The starting design was a 73-residue minibinder that laid its four-stranded sheet against strands and neighbouring loops of a bacterial S-adenosylmethionine decarboxylase. All structures and binding effects described here were computed rather than measured, and may be mistaken.

Target: MNTTPLTDIAPDIFRKRLLLEGYFSVEVSAETLLKYFSHITTELGLRTYGDPIVHETRGAGKNVNEGFDGFVPLIDSGIYISVWVNPKFLSTIIYTCGEFDSETAVNAVKDFFQISEFQAAIF

Starting design: RIETDYRRTEEDGARLTLFIFRDGDRRRGYPIVFANTPDGIRVGVRVVRATSDEEVLRAARALFDQVKRAVNR

The two are predicted to dock like this:
């Protein structure tokens, strides 16, 4: 995975963004994603602003694009996940206004979804 | 209590996914943009605080266009 070269237009405001993508081996449903949000926020000590939402996606007539989009709002931040159920691939962004341990986050996501092949980046 | 909305738009090889959370007069928008480039994937995310859906949509469109301009098209 390549880097995400965004210009930081507000360098005085702390924020940290972790992207992790990889192939998972567990079965994923909307309930799985709700449990993921609860798990990752607990592991990282992050406070939520509201309840998570999950939407099933249709792949514009292509099976490879079927899956889910999910999000949980944090205080001034959030956690996003997109799942492609047929290729068993996911992409998640953990965006916070506070510090979190990147290694802990990566391991928690990998363990939760049993990810075998992955890439991660701070951006 | 908190109402939610979800939108997804694809344009010019880029995707905007937008979550809107409505709490009374308050809006929080969470646009996420992915765009493919020859150099890789560009990602844009924001938190938008607003008092109307229109403000959220305008900010989400601005991020979407910013990322699209950055991807050599």
């Amino acid at each position: 995975m390549n880097t995400t070269p965004l210009t930081d237009i507000a360098p005085d405001i702390f924020r940290k963004r972790l992207l992790l993508e990889g192939y998972f081996s567990v079965e994923v449903s909307a309930e799985t994603l709700l449990k993921y949000f609860s798990h990752i926020t607990t592991e990282l000590g992050l406070r939520t602003y509201g309840d998570p939402i999950v939407h099933e996606t249709r792949g514009a007539g292509k099976n490879v694009n079927e899956g889910f989009d999910g999000f949980v709002p944090l205080i001034d931040s959030g956690i996003y996940i997109s799942v492609w159920v047929n290729p068993k691939f996911l992409s998640t962004i953990i965006y916070t206004c506070g510090e979190f341990d990147s290694e802990t986050a990566v391991n928690a996501v990998k363990d939760f979804f049993q990810i075998s092949e992955f890439q991660a980046a701070i951006f | 209590r908190i109402e939610t909305d979800y939108r997804r738009t694809e344009e010019d090889g880029a995707r905007l996914t937008l979550f809107i959370f409505r709490d009374g007069d308050r809006r929080r928008g969470y646009p996420i943009v992915f765009a493919n480039t020859p150099d890789g994937i560009r990602v844009g995310v924001r938190v938008v605080r607003a008092t109307s859906d229109e403000e959220v949509l305008r900010a989400a469109r601005a991020l979407f266009d910013q990322v699209k301009r950055a991807v050599n098209r």

The binder's F19, F21, Y30, I32 and F34 covered a largely hydrophobic surface formed by the target's I53, F71, P73, Y80 and I93. Valines on the binder's fourth strand met target Y95 and F123. Around them, binder R8 formed a salt bridge with target D69, while binder R28 and R49 paired with target D76. This was the first template, meaning the best design so far, into which new mutations were placed.

The first design changed F to E at position 34, on the third strand, where the ring had rested against target Y80 and I93. Its predicted binding was about the same as the template's, and the mutation was not kept. The glutamate only grazed target Y80 and S91, suggesting that this spot tolerated a polar group and that the phenylalanine was not essential.

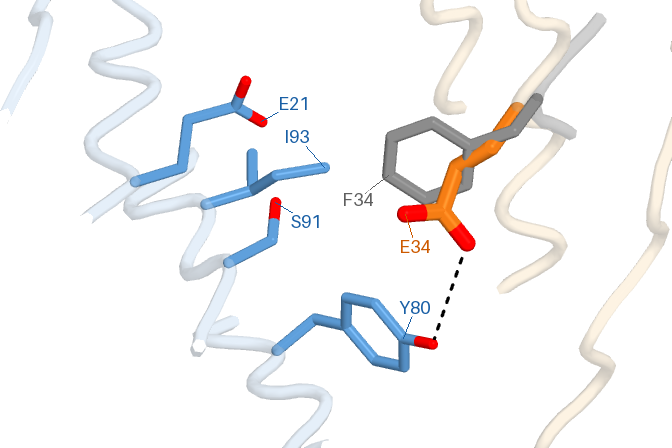
F to E at position 34, with the old side chain in gray, the new one in orange, and target E21, Y80, S91 and I93 in blue. Here and below, any dashes link polar atoms that lie close in one sampled model; some don't hold up in repeat predictions, and the text doesn't count them.

Next came F to L at position 19, a second-strand residue lying across target I53, D69, G70, F71 and Y80. Swapping in leucine was predicted to leave a weaker binder, so the template stood. No reliable bound arrangement emerged, but a smaller, nonaromatic side chain probably could not cover so broad a patch.

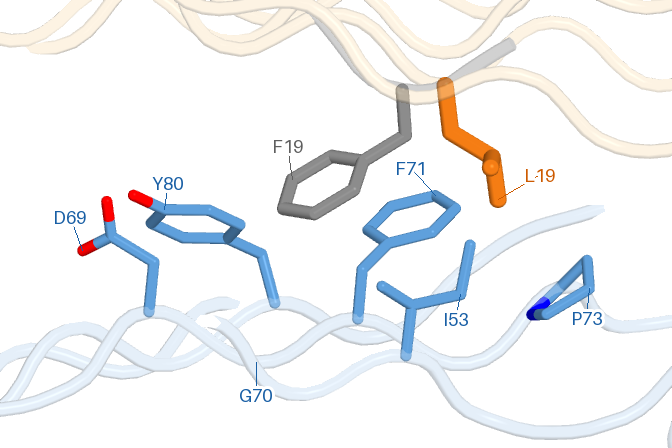
F to L at position 19, beside target I53, F71 and Y80.

On the fourth strand, V to R at position 47 replaced a side chain that touched target D76 and Y95. The change seemed to hurt predicted binding and was dropped. The complex could not be modelled with confidence. A nearby aspartate does not guarantee a salt bridge, and arginine may have been too long for the space.

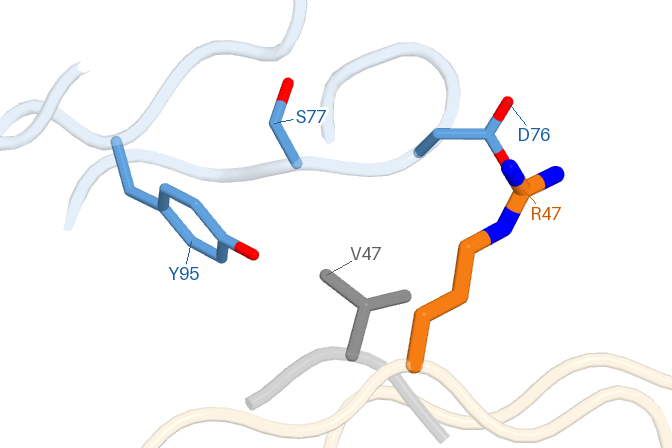
V to R at position 47, overlaid on the template's pose near target D76, S77 and Y95.

Another design combined F to S at position 19 with D to N at position 39. The phenylalanine had covered the patch around target F71, while the aspartate sat in a loop without lasting target contact. Our model suggested that the pair hindered recognition, and neither was kept. The binder's placement was uncertain; loss of the ring was the likelier cause, though the effects were not separated.

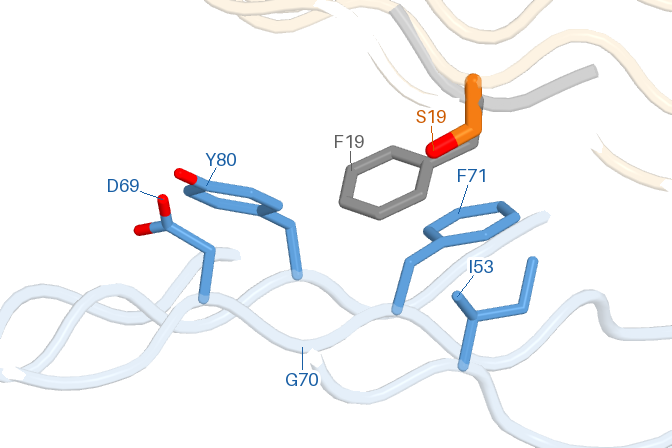
F to S at position 19, with target I53, F71 and Y80.

F to W at position 19 put a larger ring in place of the one spanning target I53, F71 and Y80. Introduced into the binder, tryptophan compromised the predicted affinity and was discarded. Again there was no trustworthy pose. Since both smaller and larger residues fared worse, the site appeared to select for the shape of phenylalanine.

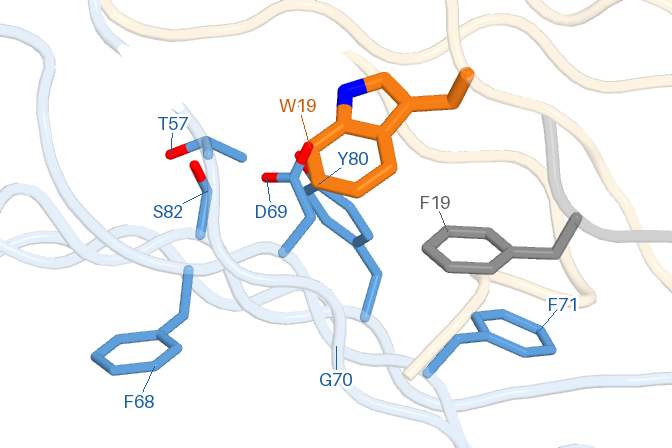
F to W at position 19, overlaid on the template's pose near target D69, F71 and Y80.

R to T at position 28 was then paired with I to R at position 41. The arginine had lain against target Y49 and bridged to D76, while the isoleucine had just brushed the target's N-terminus. The model flagged this design as probably indistinguishable from the template, which was retained. Binder T28 lost steady contact and F19 left target G70, but binder R41 formed a salt bridge with target E21. The gain may have offset the losses.

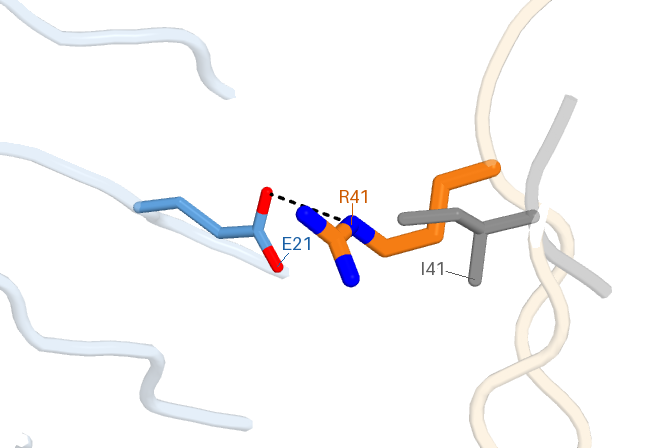
I to R at position 41, next to target E21.

The following design carried F to L at position 19 and F to I at position 21. Both rings had touched target I53 and F71, with the latter also reaching P73. Swapping in the aliphatic pair was expected to weaken binding, and both were left behind. No dependable pose showed why. Leucine had already been unfavorable alone, so the isoleucine's own effect remained unknown.

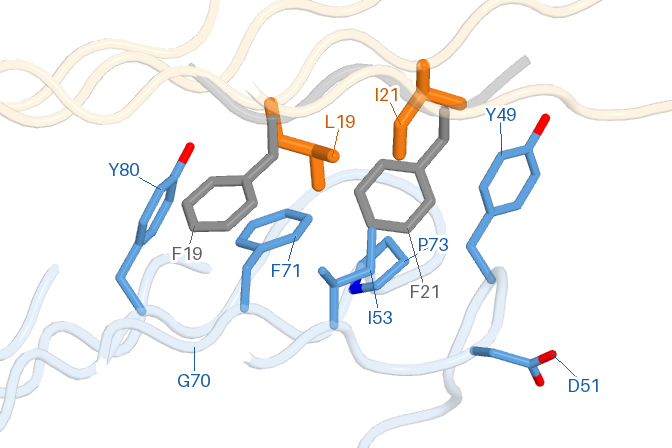
F to L at position 19 and F to I at position 21, with target I53, F71, P73 and Y80.

R to E at position 42 came with V to E at position 43. The arginine had skimmed target T4 and P5, and the valine had leaned on target F123. The double change seemed to harm modelled binding and was not adopted. The bound structure was unresolved, though a charge placed against a hydrophobic ring was one plausible cost.

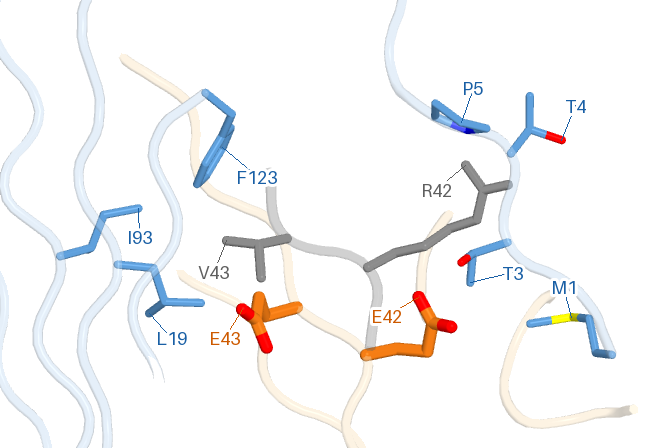
R to E at position 42 and V to E at position 43, near target T4, P5 and F123.

F to Y at position 34 added a hydroxyl to the ring that met target Y80 and I93. Once introduced, it greatly improved the predicted affinity, and this design became the template. Tyrosine preserved the packing and made a hydrogen bond to target S91. Elsewhere, binder I32 gained target F71, while binder F19 lost target G70 and binder R28 lost its salt bridge. Unlike glutamate, tyrosine apparently served both the hydrophobic and polar parts of the site.

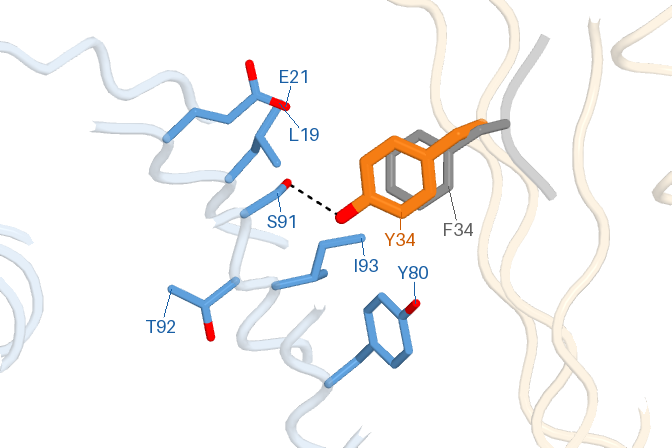
F to Y at position 34, among target Y80, S91 and I93.

On this template, T to F at position 17 enlarged a second-strand residue that touched target Y80. It was flagged as a probably looser binder in the prediction and set aside. The ring reached target D69 as well as Y80, and the neighbouring contacts of binder F19, R28 and I32 reverted to their earlier pattern. These contacts did not clearly explain the decline.

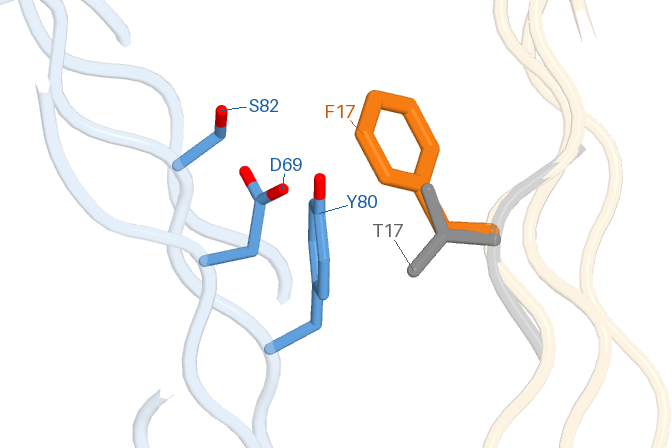
T to F at position 17, beside target D69, Y80 and S82.

R to V at position 28 replaced a third-strand residue that now lay on target Y49 and hydrogen-bonded to the backbone of target L74 and I75. Swapping in valine was predicted to give a weaker binder, so arginine stayed. Valine made no persistent contact, and binder I32 lost target F71. The short, nonpolar side chain presumably could neither reach the target's loop nor bond to it.

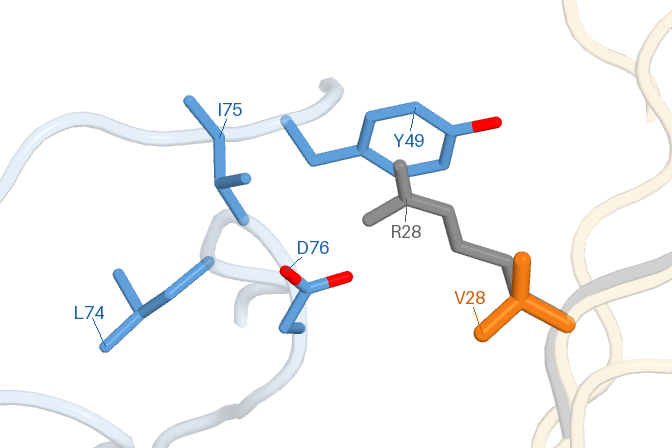
R to V at position 28, with target Y49, L74, I75 and D76.

F to Y at position 21 altered the second-strand ring resting on target I53, F71 and P73. The change seemed to help predicted binding and was carried into the template. Tyrosine held those contacts and added a hydrogen bond to the backbone of target D51, while binder F19 regained target G70. As at position 34, the hydroxyl likely found a partner at no cost to the ring's packing.

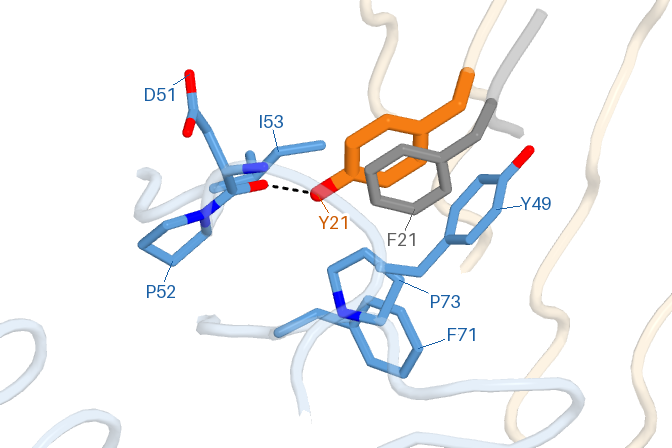
F to Y at position 21, among target D51, I53, F71 and P73.

Y to L at position 30 removed a third-strand ring that lay against target F71 and P73. Our model suggested that this severely hindered recognition, and it was rejected. Leucine touched only target F71, and the binder shifted, gaining contacts with target Y49 as its T17 left target Y80 and its Y34 left target I93. The tyrosine may therefore have helped seat the whole sheet.

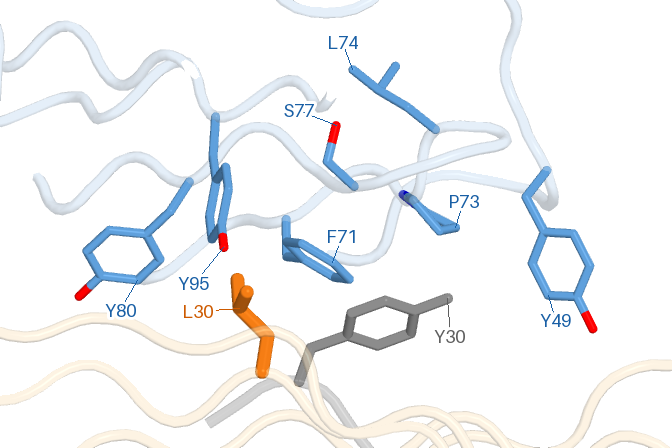
Y to L at position 30, near target F71, P73 and S77.

T to S at position 17 was combined with R to F at position 49. The threonine had touched target D69 and Y80, and the fourth-strand arginine had paired with target D76. Introduced together, they improved the computed affinity, and both entered the template. Serine hydrogen-bonded to target D69, whereas phenylalanine scarcely met D76. Binder R15 also gained a hydrogen bond to target S82, and binder I2 and Y21 settled against target Y49. A small polar residue may have suited position 17, but neither mutation could be credited alone.

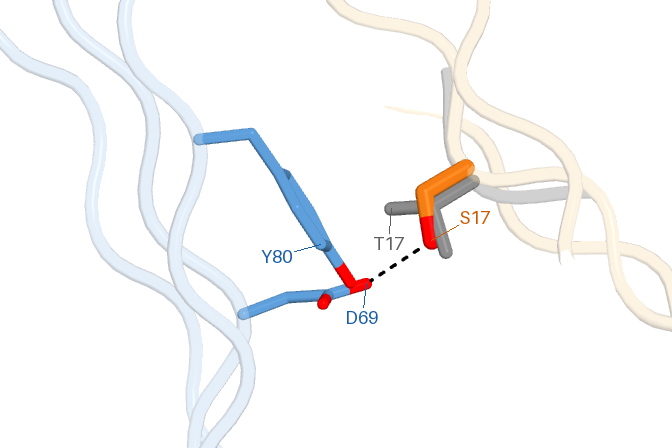
T to S at position 17, beside target D69 and Y80.

V to R at position 45 changed a fourth-strand residue nestled among target R17, I93, Y95 and F123. The model flagged it as probably far looser than the template, and it was not kept. Arginine retained packing only with target Y95 and brought its positive charge close to target R17. Some contacts with target Y49 and I75 vanished too. Repulsion and poor fit may both have contributed.

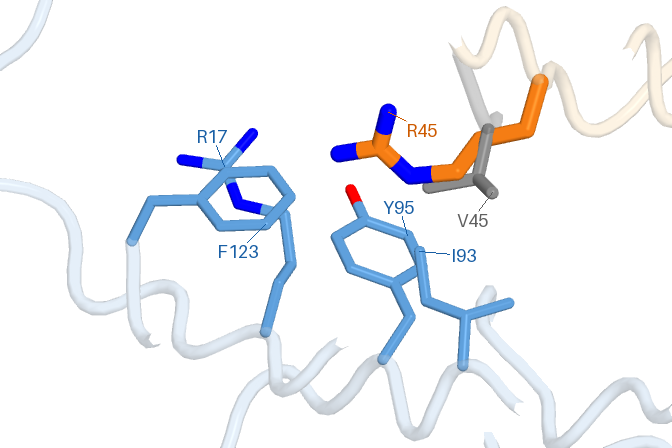
V to R at position 45, with target R17, I93, Y95 and F123.

V to L at position 45 placed an uncharged side chain in that same cluster. Swapping in leucine was expected to leave a much weaker binder, so valine remained. Leucine also packed only against target Y95. Charge thus could not be the whole explanation at this position, which apparently needed valine's compact, beta-branched shape.

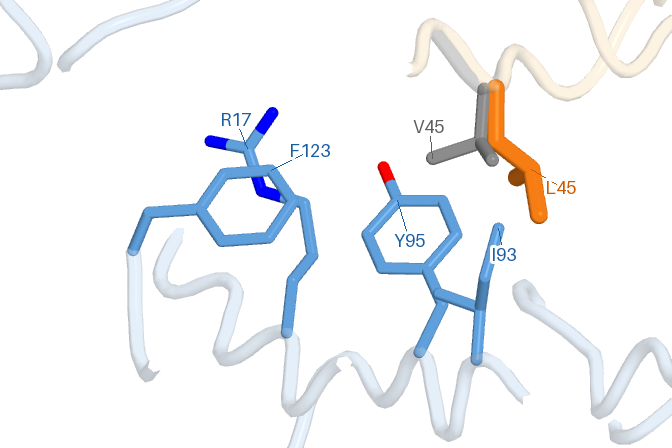
V to L at position 45, with target R17, I93, Y95 and F123.

On the first strand, R to N at position 8 shortened a residue that lay against target T57 and formed a salt bridge with D69. The change seemed to hurt predicted binding badly and was dropped. Asparagine still hydrogen-bonded to target D69, but binder Y21 and V45 lost some packing. A neutral hydrogen bond was probably a poor substitute for arginine's charge and reach.

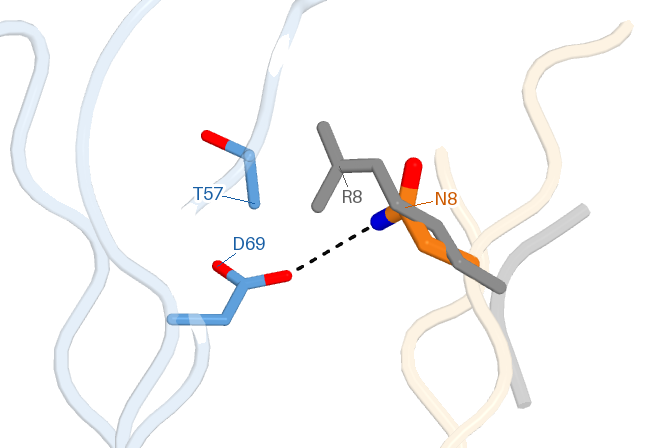
R to N at position 8, next to target T57 and D69.

R to T at position 28, this time alone, replaced the arginine touching target Y49 and bonding to the backbone of I75. Our model suggested that it hindered recognition, leaving the template unchanged. Threonine hardly reached target Y49, which also lost binder I2 and Y21. Like valine, it was probably too short. Its earlier neutral showing may have reflected compensation by binder R41, although the template had also differed.

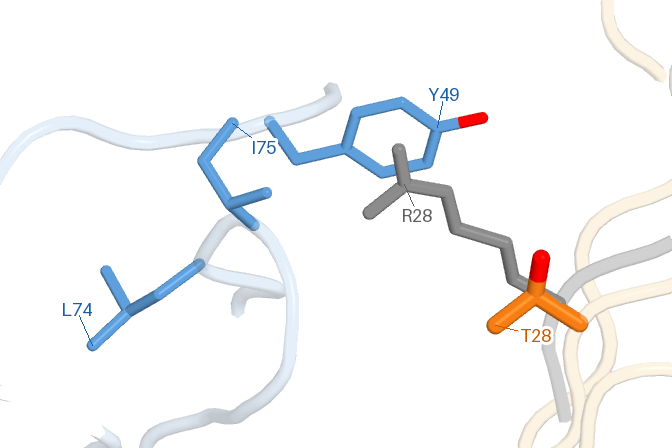
R to T at position 28, near target Y49, L74 and I75.

I to V at position 41 was joined with V to L at position 45. The isoleucine had only brushed target E21, whereas the valine had sat among target R17, I93, Y95 and F123. Introduced into the binder, the pair sharply compromised predicted affinity and was discarded. Binder V41 remained marginal, and L45 met target Y95 and F123 but lost R17 and I93. Leucine was the likely cause, given its similar effect alone.

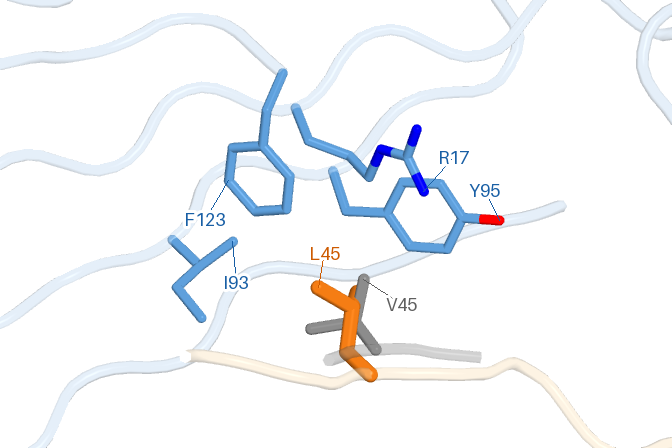
V to L at position 45 in the double mutant, with target R17, I93, Y95 and F123.

The best design overall carried T to S at position 17, F to Y at positions 21 and 34, and R to F at position 49. It had a confidently modelled interface and was predicted to bind far better than the starting design.

Final design: RIETDYRRTEEDGARLSLFIYRDGDRRRGYPIVYANTPDGIRVGVRVVFATSDEEVLRAARALFDQVKRAVNR

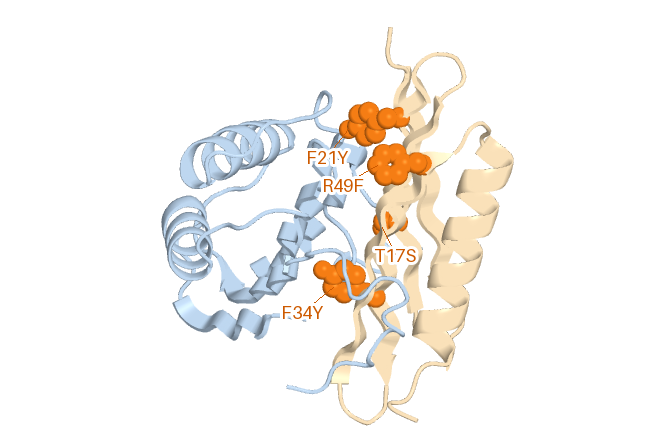
The whole final complex, with the target in pale blue, the binder in pale orange, and side chains that differ from the start as orange spheres.

For this target, the predictions favored a sheet with an aromatic center: phenylalanine at binder position 19 and tyrosine at 30 over the surface around target F71, with tyrosines at 21 and 34 adding hydrogen bonds to the target's D51 backbone and S91. They favored compact valine at binder position 45, and long arginines at 8 and 28 to reach target D69 and the loop backbone at I75. Serine at binder position 17 and phenylalanine at 49 were supported only as a pair. The changes to avoid in the binder, by these predictions, were resizing the ring at 19, removing the ring at 30, shortening the arginines at 8 or 28, adding bulk at 17 or 45, and placing arginine at 47 or glutamates together at 42 and 43.